User: The target is a hemerythrin domain-containing protein from Betaproteobacteria.

Target sequence: MRALKASVNFDALDILHREIHLHLDRLHSLAHQIEADGVDTAAQHEAGSIESFFSSHARKHHLEEETRVFPSLLASRNLDLVGTVHRLRQDHGWIEEDWLCLAPQLRAMAMGSTWIDLAEFQHNAQVFIALCREHLAIEDTLVYPEAKARQSDARHAG

Starting minibinder: SSEERFRRFLELVEEYNRVKEEFKTSDDDDAIIKKLEEILEEIKKHLPPPDHRRFWIRFAHLEFKAKRRKKRREEEEEEEEQ

Model: All structures and effects on binding described here come from computation, not from experiment.

User: What happens if the binder takes R to Q at position 5, R to Y at 54 and F to H at 64?

Model: Predicted binding is greatly reduced. In the starting design, our template, R5 on helix 1 forms a salt bridge with the target's D80. On helix 3, R54 bridges to the target's D91, and F64 rests on its E120 and H123. The mutant cannot be placed reliably, but losing two positive charges that face acids is a plausible cause.

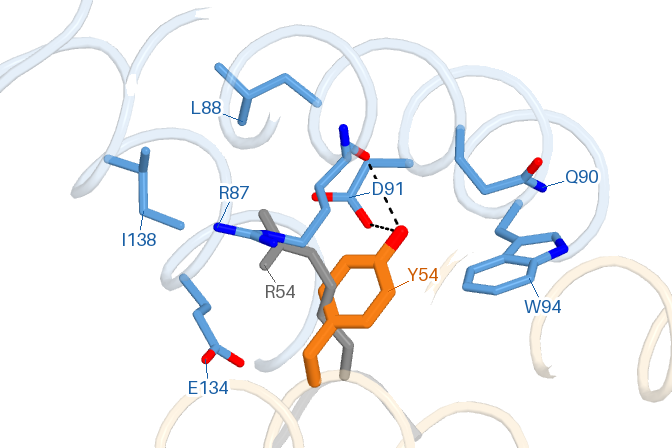
R to Y at binder position 54 near the target's R87, D91 and W94, with the old side chain gray, the new one orange and target residues blue. Throughout, dashed lines are the polar contacts of just the one model drawn; the text follows the consensus of the predictions, so the two can differ.

User: What about E to K at position 3, I to G at 57 and R to K at 58?

Model: This mutant ranks worse. K3 gives up E3's contact with the target's L79, while K58 keeps R58's contacts with the target's W94, E97 and D98. I57 covers the target's V127, A130 and L131, but G57 only grazes V127. Glycine may both uncover this nonpolar patch and loosen helix 3.

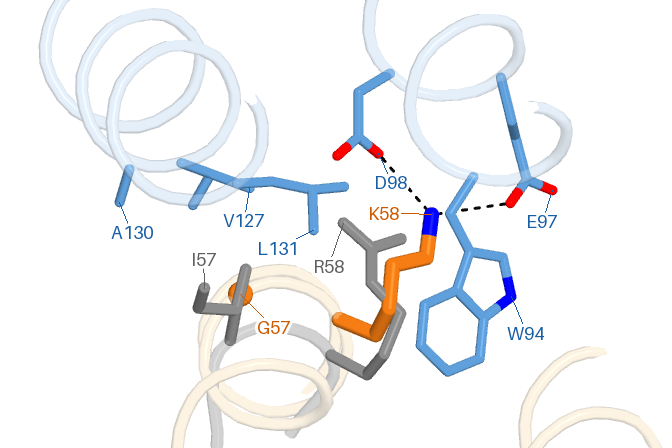
R to K at 58 and I to G at 57, with the target's W94, E97, D98 and V127.

User: And L to Y at position 47, R to N at 54 and H to I at 61?

Model: These are expected to hurt badly, and no dependable complex emerges. L47, in a loop, only brushes the target's R87. The likelier losses are R54's salt bridge and H61's hydrogen bond to the target's H123, which an isoleucine side chain cannot make.

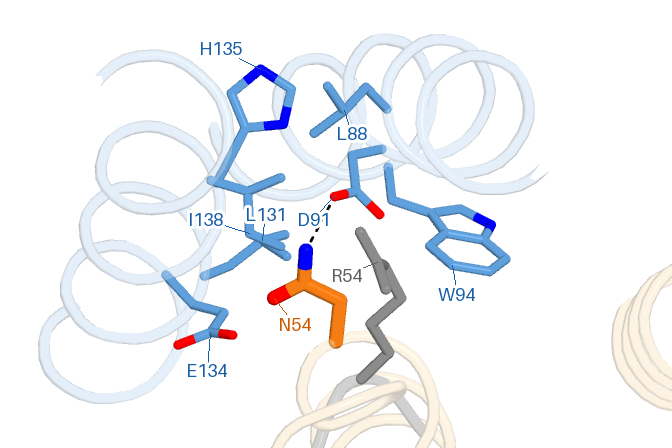
R to N at 54, with the target's D91, W94 and E134.

User: How do F to A at position 6, R to L at 58 and R to Y at 68 fare?

Model: Predicted binding is reduced. A6 loses F6's contact with the target's H86. L58 still lies against the target's W94 but has no charge for E97 or D98, and Y68 merely skims the target's D117, R68's former salt-bridge partner. Lost packing and lost charge may both contribute.

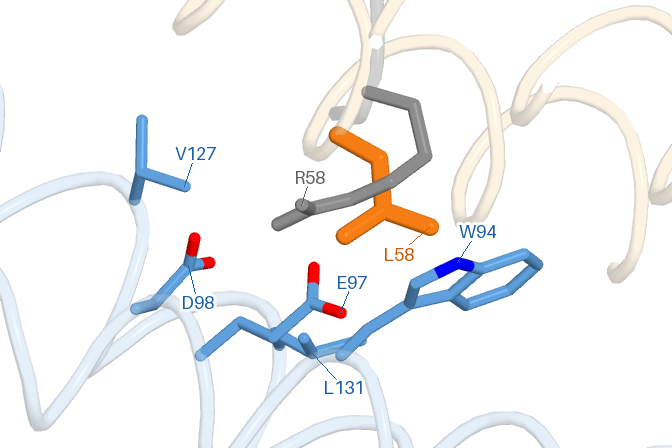
R to L at 58, with the target's W94, E97 and D98.

User: What about R to D at position 54, F to L at 55 and I to W at 57?

Model: The mutant ranks far worse, with an uncertain binding mode. D54 would put an acid near the target's D91, L55 removes the ring that meets the target's W94, and W57 may be too bulky for I57's patch.

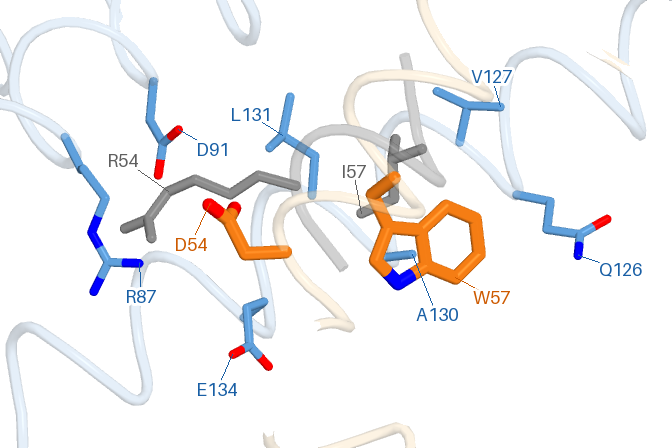
R to D at 54 and I to W at 57, with the target's D91, V127, A130 and L131.

User: And S to R at position 2, F to Y at 9 and R to Y at 54?

Model: Predicted binding falls sharply. R2 forms a salt bridge with the target's D80, where S2 makes a hydrogen bond, but leaves L79. Of F9's target partners, Y9 keeps R87 and loses Q90. Y54 lies against the target's D91 and I138 with no charge to pair. Contacts gained elsewhere, including binder Y16 with the target's W94, apparently do not compensate.

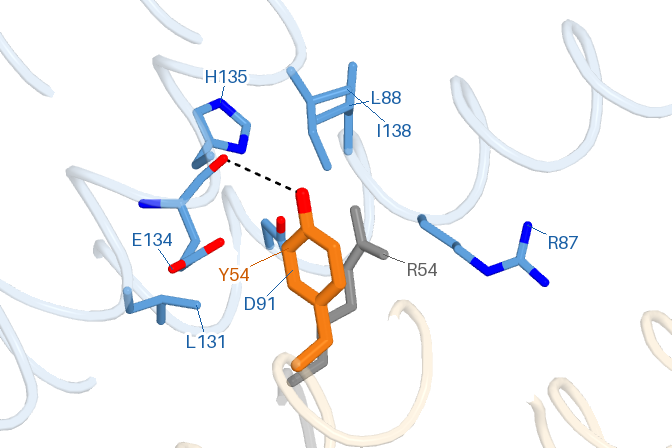
R to Y at 54, with the target's R87, D91 and I138.

User: What do F to W at position 55, F to M at 64 and K to G at 65 do?

Model: They are expected to hurt a great deal, and the mutant's placement is unclear. K65 hardly reaches the target's C101, but glycine could weaken helix 3. The other mutations reshape side chains that sit against the target's W94, E120 and H123.

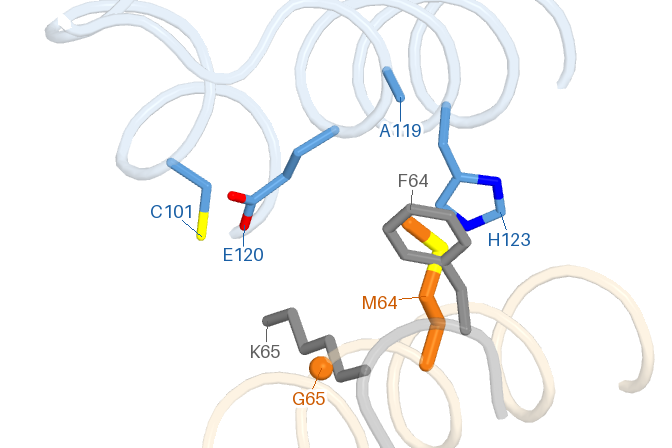
F to M at 64 and K to G at 65, with the target's C101, E120 and H123.

User: What about R to E at position 5, F to L at 6 and N to D at 17?

Model: Predicted binding is improved, and this mutant becomes the template. L6 contacts the target's G83 as well as H86, so leucine may fit better over the space that glycine leaves. E5 gives up the salt bridge to the target's D80, suggesting it is dispensable, while binder S2 now nestles against D80 and binder R54 against the target's W94. Position 17 has no lasting contact before or after. No single mutation can be credited.

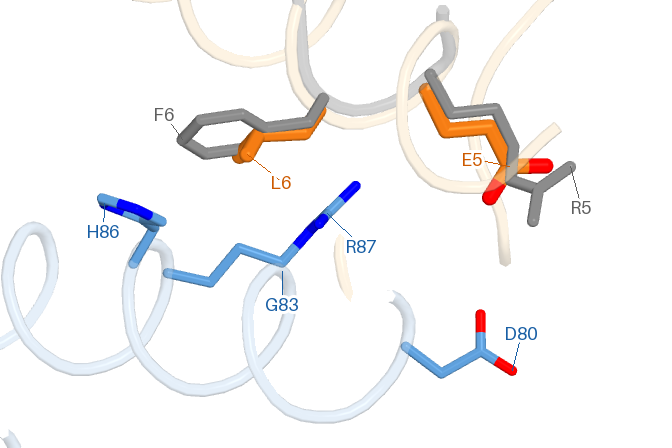
F to L at 6 and R to E at 5, with the target's D80, G83, H86 and R87.

User: And R to K at position 53, F to I at 55 and R to G at 58?

Model: This ranks far worse and yields no trustworthy complex. K53 could in principle keep R53's salt bridge to the target's E134. The other two mutations alter both side chains' cover of the target's W94, and G58 offers nothing to its E97 or D98, which seems more damaging.

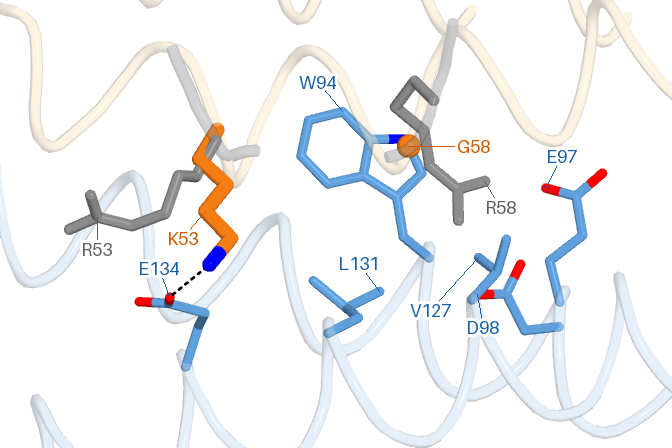
R to G at 58 and R to K at 53, with the target's W94, E97, D98 and E134.

User: How about L to A at position 47, A to S at 60 and R to K at 68?

Model: These are expected to help, and all three carry into the new template. K68 preserves the salt bridge to the target's D117, while A47 and S60 shed faint contacts with its R87 and H123. Binder E5 gains a backbone hydrogen bond with the target's R87, but I57 loses the target's L131 and R58 its bridge to E97. The contacts do not clearly explain the gain.

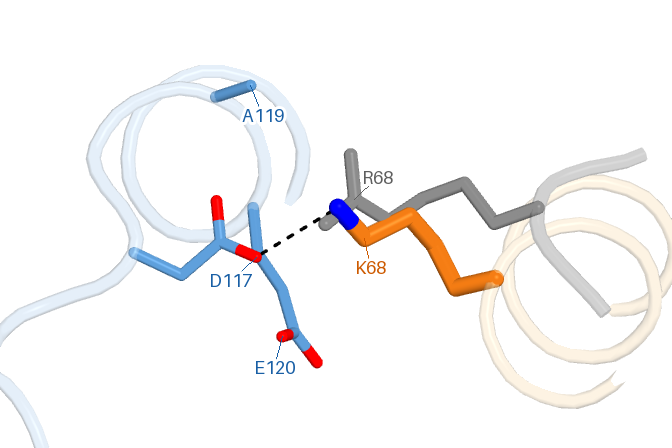
R to K at 68, with the target's D117, A119 and E120.

User: What about D to S at position 51, R to S at 54 and R to Q at 58?

Model: Predicted binding is reduced. D51's salt bridge to the target's R87 gives way to a backbone hydrogen bond, and S54 only hydrogen-bonds to the target's D91. Q58 keeps the target's W94 but loses the bridge to D98. Helix 1 contacts shift too. Neutral polar groups seem to be poor substitutes for these charges.

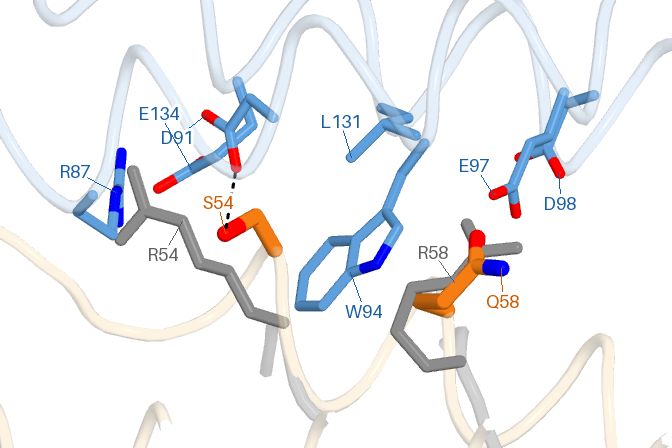
R to S at 54 and R to Q at 58, with the target's D91, W94 and D98.

User: And S to V at position 2, D to Q at 51 and I to A at 57?

Model: The mutant ranks far worse, with no reliable placement. V2 lacks a hydroxyl for the target's D80, and Q51 lacks a charge for its R87. I57 only grazes the target's V127 and A130 in this template, so the polar losses may matter more.

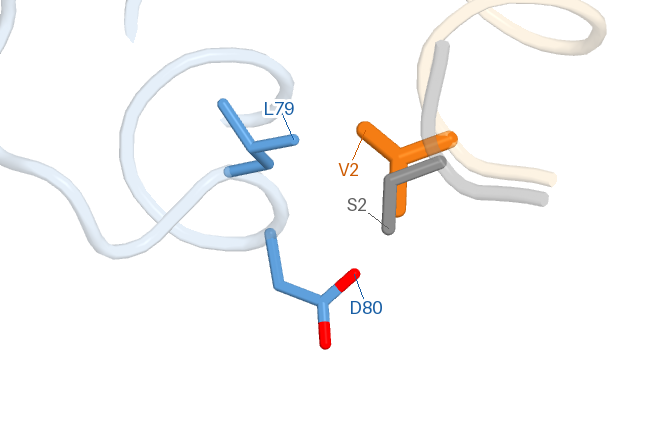
S to V at 2, with the target's L79 and D80.

User: What happens with L to A at position 6, D to S at 51 and K to H at 65?

Model: Predicted binding drops steeply, and the new contacts are uncertain. Alanine would cover less of the target's G83 and H86, while serine removes the charge facing its R87. K65 has only a marginal contact to lose.

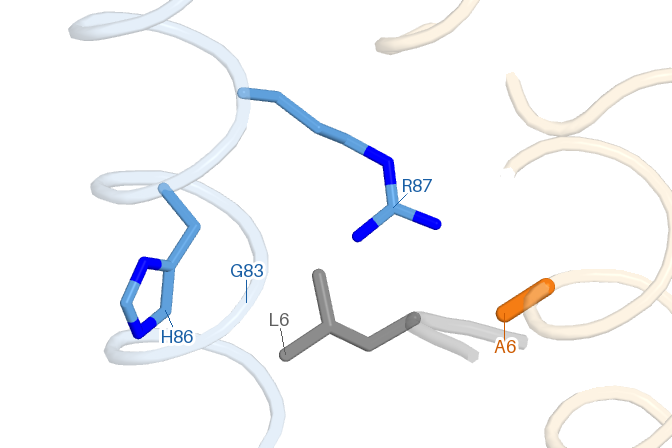
L to A at 6, overlaid on the template's pose, with the target's G83, H86 and R87.

User: What about E to Y at position 3, H to N at 61 and K to Y at 68?

Model: Predicted binding is about unchanged, so the template stays. Y3 loses the target's L79, but N61 reproduces H61's hydrogen bond to the target's H123 and its contact with V127. Y68 trades the salt bridge to the target's D117 for a hydrogen bond and lies along D117 and E120. These positions look tolerant, though gains and losses could be cancelling.

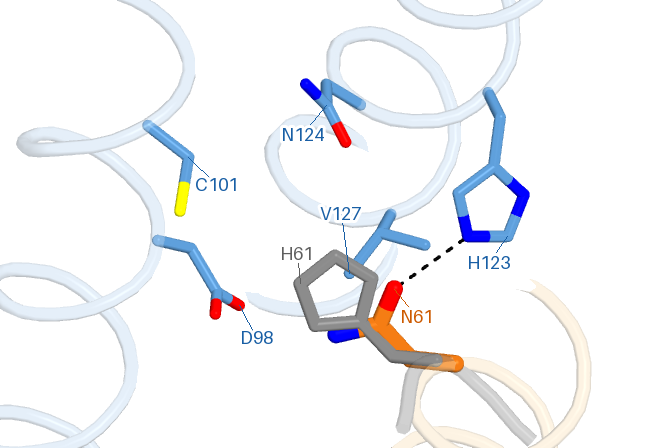
H to N at 61, with the target's H123, N124 and V127.

User: And L to A at position 6, F to L at 9 and R to I at 54?

Model: These are expected to hurt severely, and no convincing complex forms. The smaller side chains on helix 1 probably cover less of the target's surface from G83 to Q90, and I54 cannot pair with its D91.

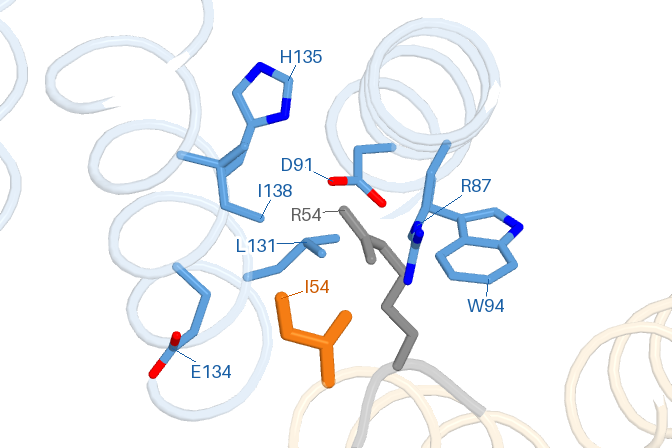
R to I at 54, with the target's R87, D91 and W94.

User: How do S to K at position 2, I to F at 57 and F to L at 64 fare?

Model: They rank far worse. K2 gains a salt bridge to the target's D80 but loses L79, and binder L6 leaves the target's G83. F57 settles against the target's A130, while L64 keeps its H123 but loses E120. As with arginine at position 2, the added bridge apparently cannot offset the other changes.

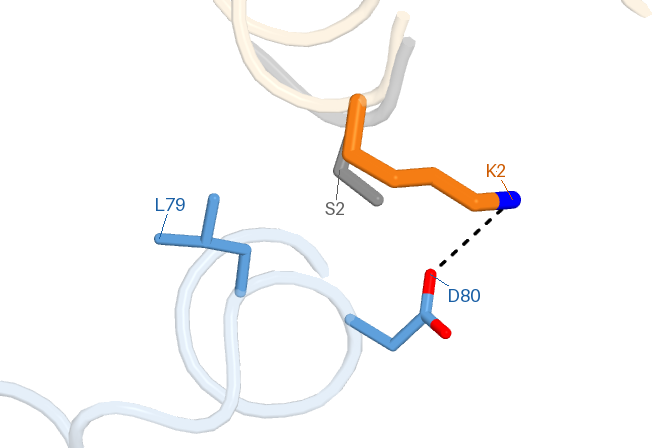
S to K at 2, with the target's L79 and D80.

User: What about S to A at position 2, K to M at 20 and R to V at 58?

Model: Predicted binding is much reduced. A2 keeps the target's L79 but loses the hydrogen bond to D80. M20 drops K20's salt bridge to the target's E97, and V58 touches its W94 without bridging to D98. Leaving these acids without partners is a likely cost.

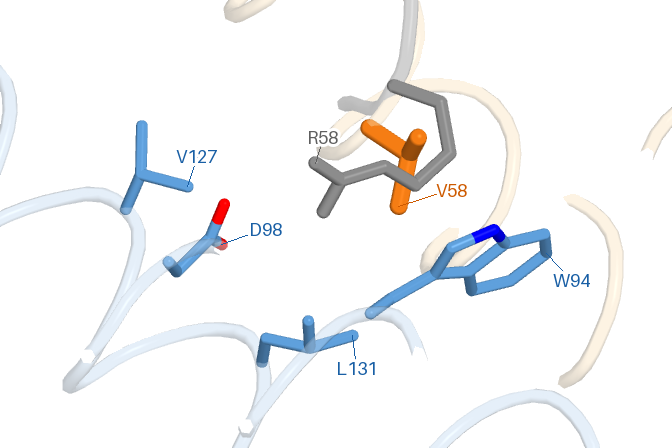
R to V at 58, with the target's W94 and D98.

User: And R to Q at position 54, F to W at 55 and F to W at 64?

Model: This mutant ranks far worse. Q54 loses the salt bridge and only skims the target's R87, D91 and E134. Both tryptophans keep the phenylalanines' partners, but binder L6 and V13 lose the target's G83 and W94, respectively. The lost charge may be responsible, or the larger rings may displace helix 1.

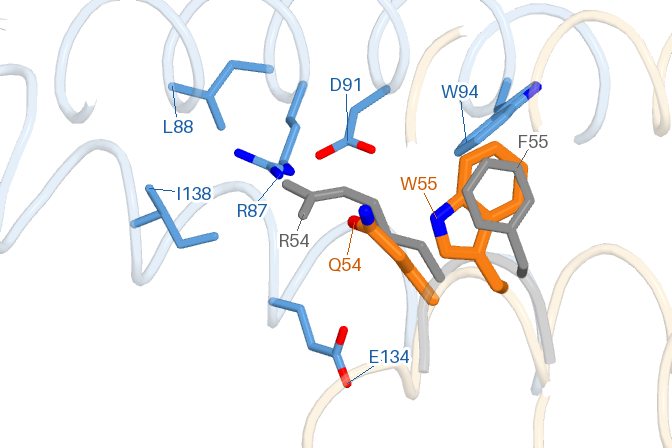
R to Q at 54 and F to W at 55, with the target's R87, D91, W94 and E134.

User: Which design is best overall, and what does this target want?

Model: The best is the template carrying E5, L6, D17, A47, S60 and K68. It ranks far better than the start, and its interface is predicted with confidence.

Final sequence: SSEEELRRFLELVEEYDRVKEEFKTSDDDDAIIKKLEEILEEIKKHAPPPDHRRFWIRFSHLEFKAKKRKKRREEEEEEEEQ

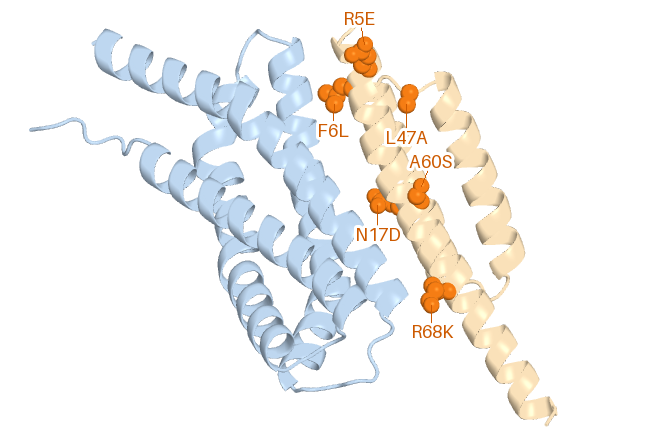
The final complex, with the target pale blue, the binder pale orange and side chains that differ from the start as orange spheres.

Mutations always come in groups, so each preference is an inference. The predictions favor nonpolar packing surrounded by matched charges. On binder helix 1, that means a small hydroxyl at 2 for the target's D80, leucine at 6 over G83 and H86, phenylalanine at 9 against R87 and Q90, and lysine at 20 for E97.

On helix 3, they favor an acid at 51 for the target's R87 and arginines at 53, 54 and 58 for its E134, D91 and D98. Binder V13, R54, F55 and R58 together cover the target's W94, while I57 lies near its V127 and F64 meets its E120 and H123. Positions 61 and 68 appear to accept other hydrogen-bonding side chains.

The predictions argue against removing the charges at 51, 54 or 58, shrinking 6 to alanine, putting glycine in helix 3, or replacing S2, I57 or the phenylalanines at 9, 55 and 64.